# Refining a minibinder against a response regulator, mutation by mutation

The target was a two-component system response regulator from Candidatus Omnitrophica bacterium CG11_big_fil_rev_8_21_14_0_20_42_13, possibly just one domain of the protein.

Target sequence: MTDKKRILIVEDEKAMVDMLTIRLAKDGNYEIISAYDGQEGLQMAQKQNPDLIILDLMLPKLDGYKVCRMLKFSDIHKNIPIIIYSARTQEHDKKLAQECGADAYIPKTLGQSVLVDKIKKILSS

Starting minibinder, 90 residues: MRRRRRRDFEIDDDGTIRFYGSRPSPFSLVIRIFRALIEDLFGFDDDDLDKMQSLVIAAKEGKKSPDEIMKELDDFLKSWYRRRRRRRRR

In silico complex, binder last:
């Protein structure tokens, strides 16, 4: 297997996944796995047991709130850190992110450096 | 080397977009161009990646007008290609 930390990115836009992957490669030796809808994301989280999940909220098939909630209510998977990384910044979206048990909520509008710093803090502890 | 699918636009060496026939939507254009730049393997600094992310979001969500999207895309390409040329001269 690998000595690398495994990060699952769940994001429906491939260009966004690729840009995040480029950014993360600069800051660490990570194994990046990707899912492009919520159902795939949930299945991969359960089967691949990543060390951290970056989760968009607006996903086809199964929205990110449901993915987060289902993982966090599972005794087996609840300890996988989940960072919600979303373009949605309204009060309703923040409340749902808190209620689903996410470990962090980071607006995409803050740029990628905030996300990268949070990933490093979580994975180095 | 088959070009039949590259009929609606090209990008010049200075970052200028040239259109042939009908223009793609701003979102489609942003995605196709950024995919091409990523495949070119030329590096991106962190500011590049932040601008690219912001533009994809704006184009996808419709938060900016088509004209605003096109201006930002043009500005990004001009800056990126200028740095690419300067780096090759060193």
């Amino acid at each position: 297997m690998t000595d690398k930390k495994r990060i699952l990115i769940v994001e429906d836009e491939k260009a966004m996944v690729d840009m995040l992957t480029i950014r993360l490669a600069k800051d660490g030796n990570y194994e990046i796995i990707s899912a492009y809808d919520g159902q795939e994301g949930l299945q991969m989280a359960q089967k691949q047991n990543p060390d951290l999940i970056i989760l968009d909220l607006m996903l086809p098939k199964l929205d990110g709130y449901k993915v987060c909630r289902m993982l966090k209510f599972s005794d087996i998977h609840k300890n996988i850190p989940i960072i919600i990384y979303s373009a949605r910044t309204q009060e309703h979206d923040k409340k749902l992110a808190q209620e689903c048990g996410a470990d962090a909520y980071i607006p995409k509008t803050l740029g990628q450096s905030v996300l990268v710093d949070k990933i490093k803090k979580i994975l180095s502890s | 080397m088959r070009r039949r699918r590259r009929r609606d636009f090209e990008i010049d060496d200075d970052g200028t977009i040239r259109f042939y026939g009908s223009r793609p939507s701003p979102f489609s254009l942003v995605i196709r161009i950024f995919r091409a730049l990523i495949e070119d393997l030329f590096g991106f600094d962190d500011d590049d990646l932040d601008k690219m992310q912001s533009l994809v979001i704006a184009a996808k969500e419709g938060k900016k007008s088509p004209d605003e999207i096109m201006k930002e895309l043009d500005d990004f390409l001009k800056s990126w290609y200028r740095r690419r040329r300067r780096r090759r001269r060193r």

The site centered on a target helix carrying the nonpolar M16, M19 and I22 among the charged D18, R23 and K26. Nearby lay the target's acidic loop residues D12 and E13, along with Y85, K108 and Q112. The binder approached this surface with two helices and the loop between them.

All structures and changes in binding described here came from computation, and none was measured. Each mutant was made from the best design so far, called the parent, and compared with it.

## 1. V56->Q

With V56->Q, predicted binding was far weaker. In the parent, this valine on the binder's second helix rested against the target's M16. The mutant could not be placed on the target with confidence, so its contacts are unknown. A longer, polar side chain probably suited this greasy spot poorly, since burying an amide is costly unless it finds hydrogen-bond partners. V56 stayed.

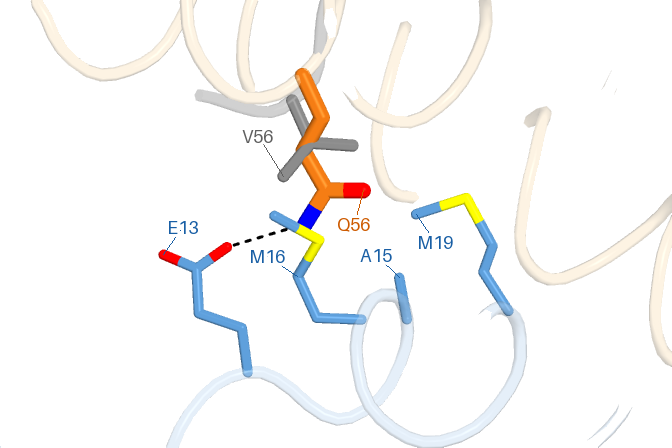
V56->Q near the target's E13, A15, M16 and M19, with the old side chain in gray, the new one in orange and target residues in blue. These views use one predicted model apiece and draw its polar contacts as dashes; the text follows the consensus of the predictions, so the two can differ.

## 2. R35->E

The charge reversal R35->E was predicted to strengthen binding. On the first helix, the arginine had formed a salt bridge with the target's D18 but had also pressed against the like-charged K14. Glutamate instead lay against the target's A15 and hydrogen-bonded to its backbone. Elsewhere, the binder's K60 gained a salt bridge to the target's E13, while I31 lost contact with that residue.

Relief from repulsion by K14 may have outweighed the lost salt bridge. This mutant became the parent.

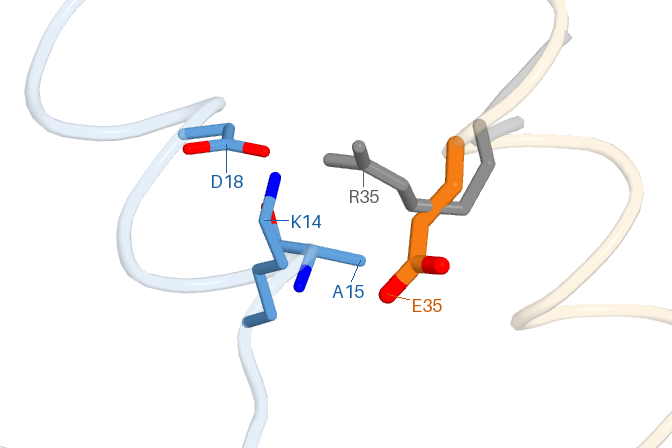
R35->E beside the target's K14, A15 and D18.

## 3. F27->Y and D46->A

The mutant combining F27->Y and D46->A was predicted to bind better. Phenylalanine on the first helix had only grazed the target's E13, whereas tyrosine, with its added hydroxyl, hydrogen-bonded to it. On the second helix, alanine gave up the aspartate's salt bridges to the target's R23 and K26 but still touched R23.

The binder's F34 also settled onto the target's A15, D18 and M19, while the contacts of E35 with A15, F44 with I22 and K60 with E13 lapsed. The new hydrogen bond and aromatic packing could explain the gain, but neither mutation was tested alone. Both were carried into the new parent.

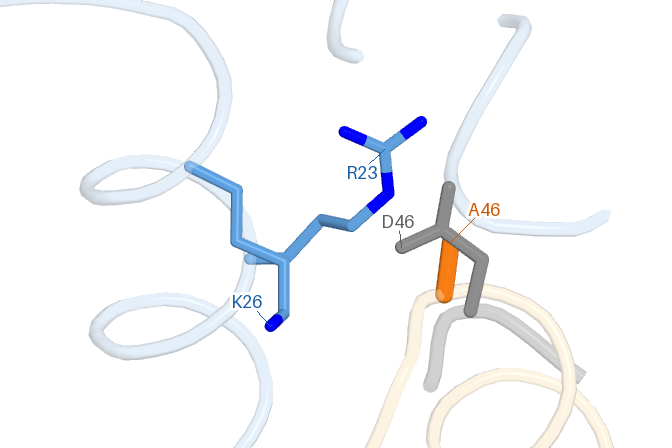
D46->A with the target's R23 and K26.

## 4. Q53->R

Q53->R was predicted to weaken binding severely. From the second helix, the parent's glutamine nestled against the target's M16, Y85 and Q112 and hydrogen-bonded to Y85, Q112 and the backbone of K108. No reliable arrangement of the complex emerged with arginine.

An amide both donates and accepts hydrogen bonds, whereas arginine's side chain only donates. Its extra length and a positive charge near K108 may have added to the mismatch. The glutamine was kept.

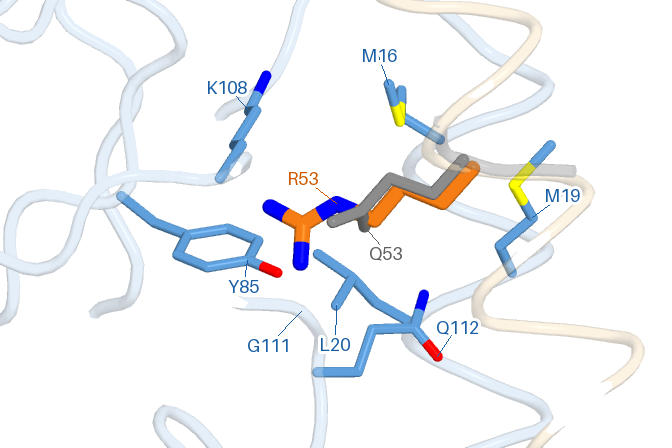
Q53->R laid onto the parent's pose, among the target's M16, M19, L20, Y85, K108, G111 and Q112.

## 5. I31->A

Predicted binding was weaker after I31->A. In this parent, the isoleucine on the first helix leaned on the target's E13, while alanine only brushed E13 and A15. The binder's Y27 lost its hydrogen bond to E13, F34 lost contact with A15 and D18, and E35 came up against the target's K14 and near the like-charged D18.

The isoleucine's bulk may therefore have helped seat the surrounding helix, and it was retained.

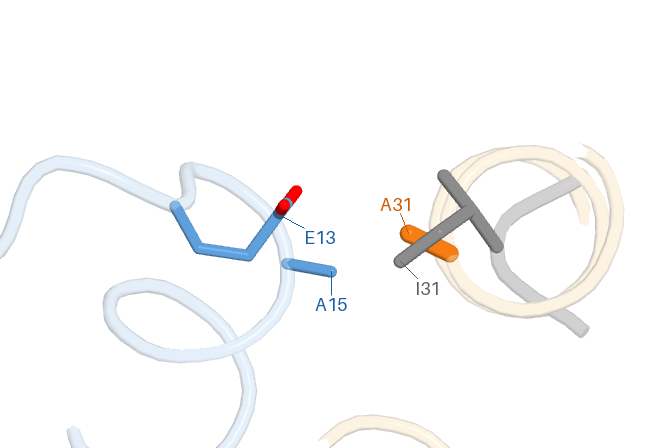
I31->A next to the target's E13 and A15.

## 6. D45->W

The D45->W mutant was predicted to bind worse. Aspartate in the binder's loop made only glancing contact with the target's K26, and tryptophan did no more. The contacts did not explain the decline, though a large ring generally offers little unless it finds a surface to cover. The parent was unchanged.

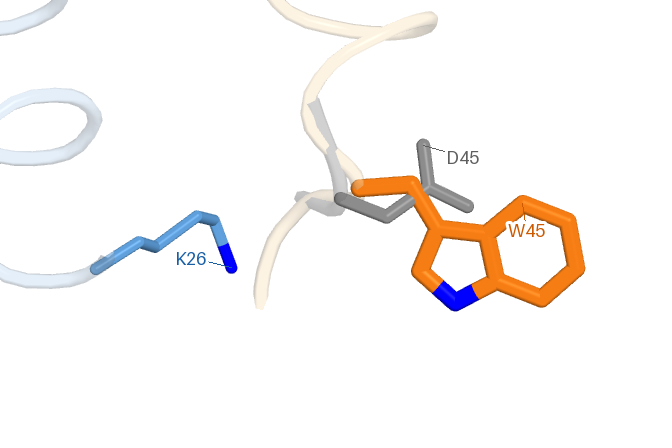
D45->W near the target's K26.

## 7. I57->Y

I57->Y was predicted to weaken binding. Isoleucine on the second helix had lain against the target's K108, a residue whose long hydrocarbon stem can support nonpolar packing. Tyrosine touched the target's A87 instead, and the binder's K60 regained its salt bridge to E13. These gains apparently did not make up for leaving K108, and I57 remained.

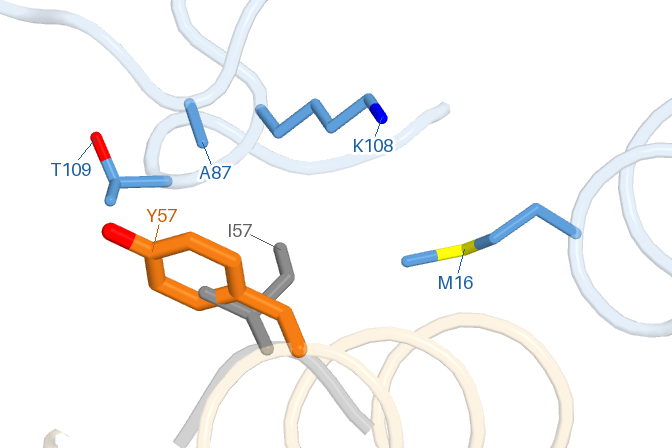
I57->Y amid the target's M16, A87, K108 and T109.

## 8. S28->R

S28->R left predicted binding about the same. Neither serine nor arginine at this first-helix position made lasting contact with the target, which probably explains why a large change in size and charge mattered so little. The mutation was not adopted.

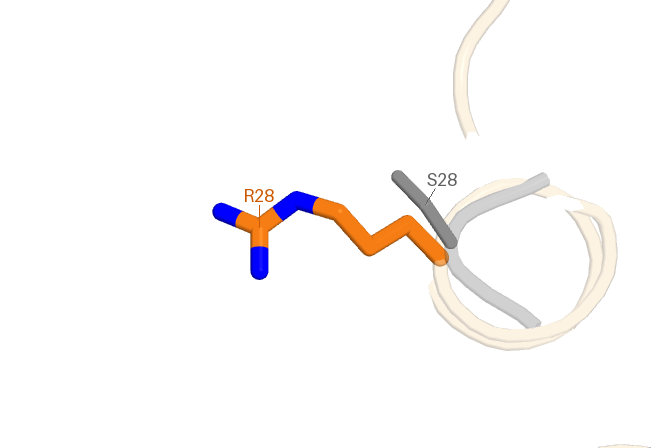
S28->R, with no target residue close enough to be drawn.

## 9. S28->R and D50->E

When S28->R was paired with D50->E, predicted binding was weaker. R28 again stayed clear of the target. On the second helix, D50 had hydrogen-bonded to the backbone of the target's Q112. The longer glutamate kept that bond, reached the backbone of S113 and lay against G111 and Q112.

On the first helix, E35 gained a salt bridge to the target's K14 and a hydrogen bond to the A15 backbone, but F34 came away from A15, D18 and M19. Because S28->R alone had been neutral, D50->E was the likelier cause, perhaps by shifting how the binder sat. Neither mutation was kept.

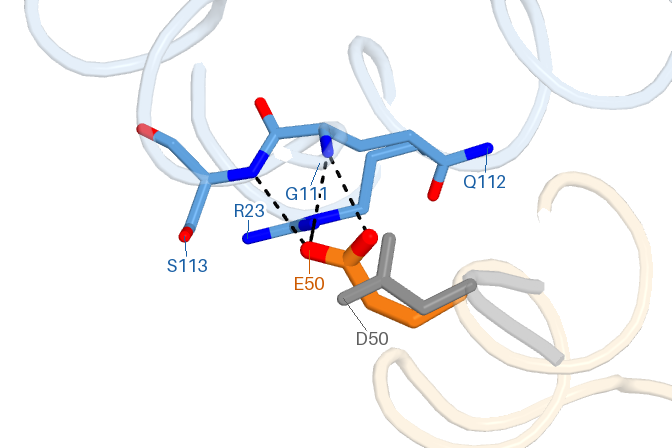
D50->E with the target's R23, G111, Q112 and S113.

## 10. F44->L

Predicted binding was essentially unchanged by F44->L. This loop residue hydrogen-bonded to the target's K26 through its own backbone, and leucine did the same. A main-chain bond can survive a change of side chain, which likely accounted for the tolerance. The parent kept F44.

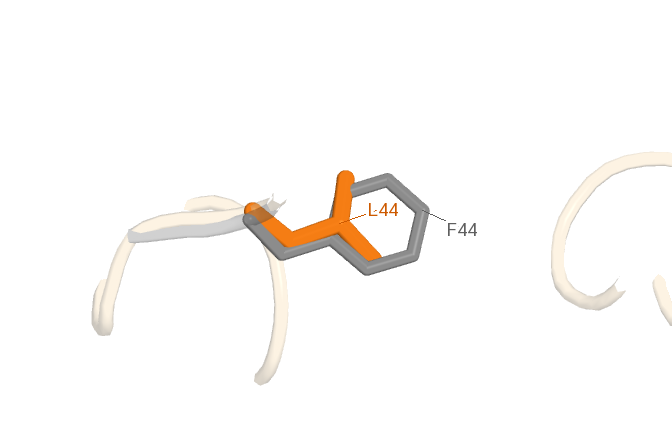
F44->L, with no target residue near enough to appear.

## 11. A46->L and K60->A

Together, A46->L and K60->A were predicted to weaken binding. Leucine extended the alanine's contact with the target's R23 to include K26. Farther along the second helix, K60 had only skimmed the target's D12 and E13, and alanine made no steady contact. The binder's I31 also gained contact with A15, and L49 with K26.

Removing a positive charge near an acidic loop may have hurt, or leucine may have been too bulky, but this pair could not separate the two possibilities. Both were discarded.

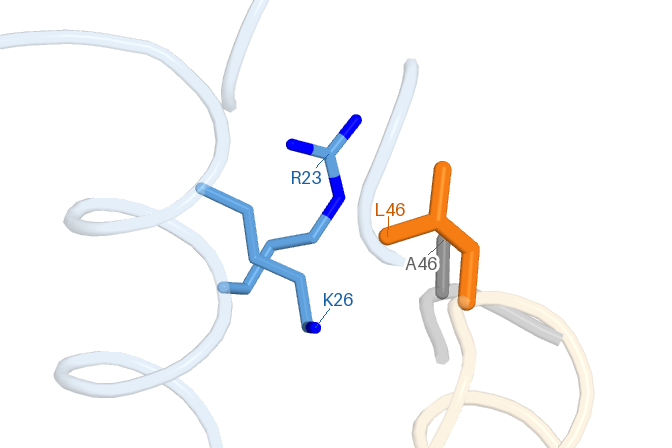
A46->L beside the target's R23 and K26.

## 12. E35->R and D45->S

The mutant with E35->R and D45->S was predicted to bind about as well as the parent. E35 had no persistent target contact in this parent, and the restored arginine formed a salt bridge with the target's E13. Serine in the loop, like aspartate, only grazed K26. The binder's F44 regained contact with I22, while F34 left A15, D18 and M19.

Arginine was no longer crowding the target's K14, so the value of a charge at position 35 may depend on its surroundings, although D45->S could also have contributed. The parent stayed in place.

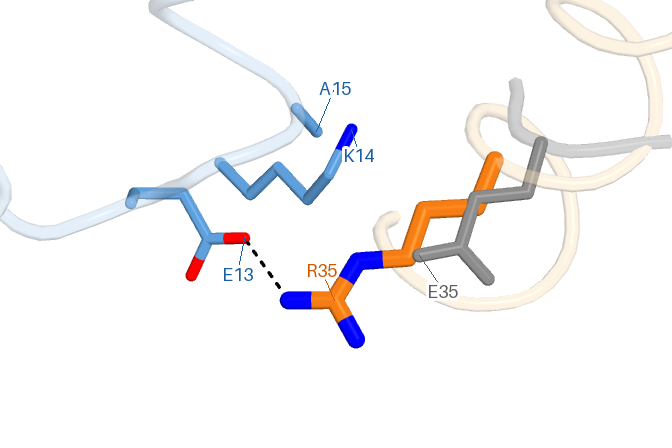
E35->R near the target's E13, K14 and A15.

## 13. Q53->W

With Q53->W, the binder was predicted to bind worse. Tryptophan kept the glutamine's packing partners and spread onto the target's M19, L20, K108 and G111. It still hydrogen-bonded to Y85 and the K108 backbone, but not to Q112.

Around it, the binder's F34 lost contact with A15, A46 with R23 and L49 with M19, while I31 reached A15, L49 reached K26 and D50 formed a salt bridge with R23. As with arginine, the larger side chain may have disturbed a pocket that glutamine already fitted. Q53 was retained.

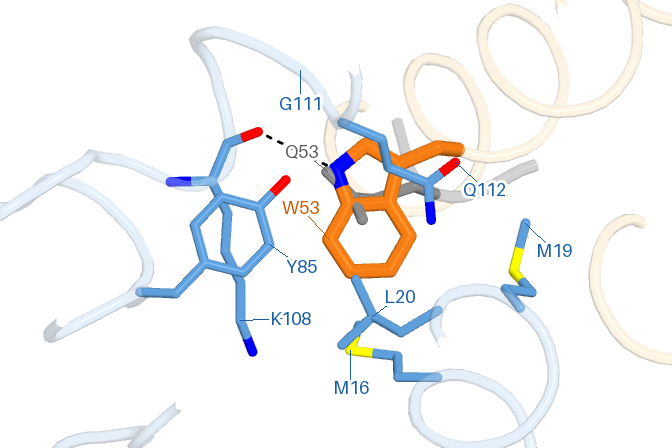
Q53->W surrounded by the target's M16, M19, L20, Y85, K108, G111 and Q112.

## 14. D50->E and I57->L

Predicted binding was weaker for D50->E combined with I57->L. Glutamate again touched the target's G111 and Q112 and bonded to the Q112 and S113 backbones, this time adding a salt bridge to R23. Leucine preserved the isoleucine's contact with K108. The binder's F44 met I22, and L49 gained contact with K26 and a backbone hydrogen bond to Q112.

F34, however, again lost A15, D18 and M19. The recurring pattern cast suspicion on D50->E, though a cost from I57->L could not be excluded. Neither was carried forward.

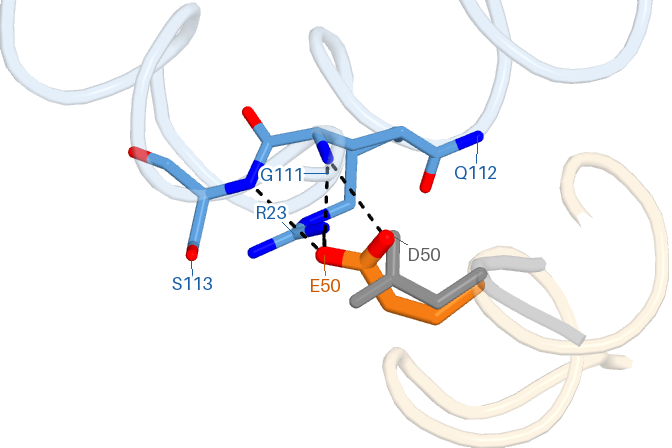
D50->E alongside the target's R23, G111, Q112 and S113.

## 15. I31->L and F44->W

The pair I31->L and F44->W was predicted to weaken binding. Leucine rested on the target's E13 as isoleucine had, and tryptophan kept the loop's backbone bond to K26. The binder's L41 gained contact with I22, and Q53 with M19. These contacts offered no explanation for the decline, and neither mutation could be singled out. Both were dropped.

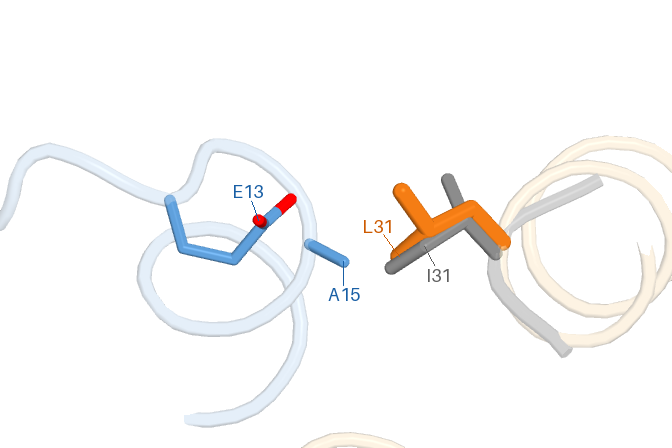
I31->L by the target's E13 and A15.

## 16. E61->D

E61->D made little difference to predicted binding. Glutamate on the second helix had only brushed the target's A87, and the shorter aspartate lost that touch while keeping the charge. The binder's K60 regained its salt bridge to E13 without evident benefit. Position 61 seemed peripheral, and E61 stayed.

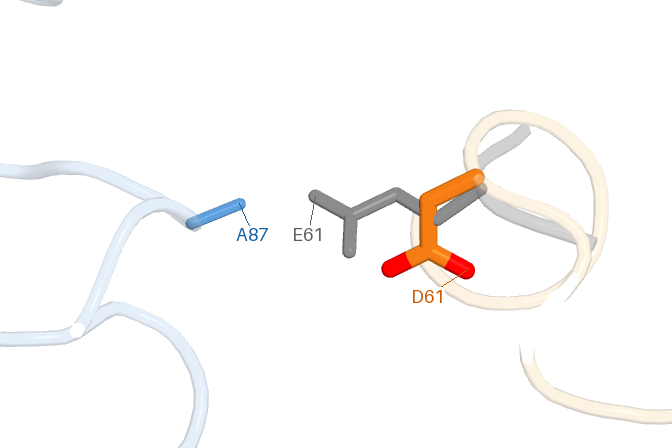
E61->D near the target's A87.

## 17. A46->S

After A46->S, predicted binding was much as before. Alanine's packing against the target's R23 gave way to a hydrogen bond from serine to the same residue. The exchange was apparently even, perhaps because water competes for such bonds. The parent kept A46.

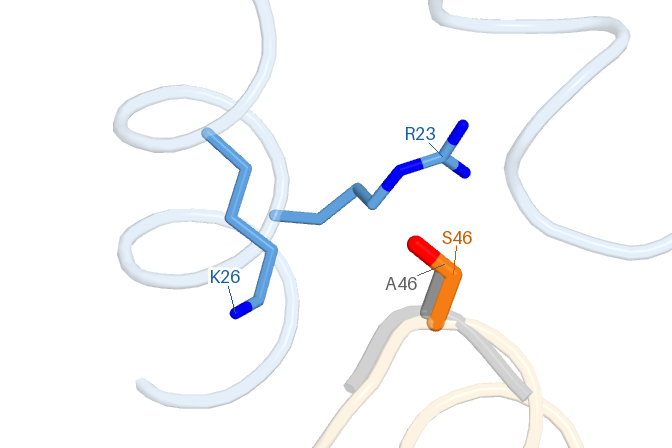
A46->S with the target's R23 and K26.

## The final design

The best design was mutant 3, carrying F27->Y, R35->E and D46->A. It was predicted to bind far better than the starting design, and its interface was modelled with confidence.

Final sequence: MRRRRRRDFEIDDDGTIRFYGSRPSPYSLVIRIFEALIEDLFGFDADDLDKMQSLVIAAKEGKKSPDEIMKELDDFLKSWYRRRRRRRRR

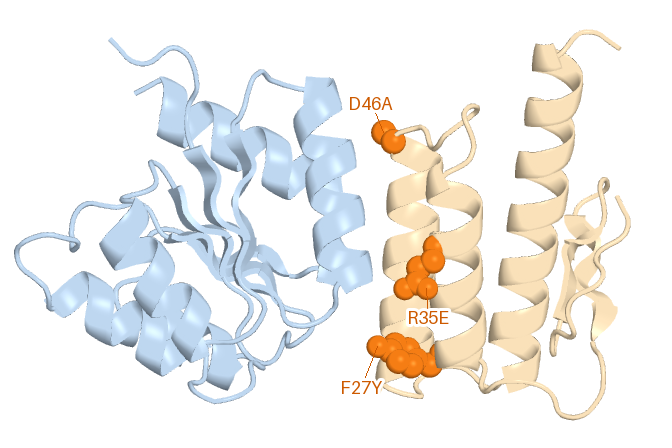
The whole final complex, with the target in pale blue, the binder in pale orange and the side chains that differ from the start as orange spheres.

## What the predictions favor at this site

The predictions favor a nonpolar face over the target's helix, with the binder's F34, I38, L49, M52 and V56 together covering A15, M16, D18, M19 and I22. Position 56 appears to need a compact hydrophobic side chain, and position 53 a glutamine that bonds to the target's Y85, Q112 and K108 backbone. Glutamine at 56 and arginine at 53 brought the largest predicted losses.

Around this core, they favor binder tyrosine 27 and isoleucine 31 against the target's E13, isoleucine 57 against K108, aspartate 50 at the Q112 backbone, and a small residue at 46 beside R23. The preferences at 27, 46 and 50 rest largely on paired mutations and are less certain. Position 44 contributes its backbone, position 35 is best kept from pressing a positive charge against the target's K14, and positions 28 and 61 tolerated the changes tried.

The predictions argue against adding bulk or reach just to collect contacts. Tryptophan at 53 and glutamate at 50 touched more of the target, yet the mutants carrying them lost packing elsewhere and were predicted to bind worse.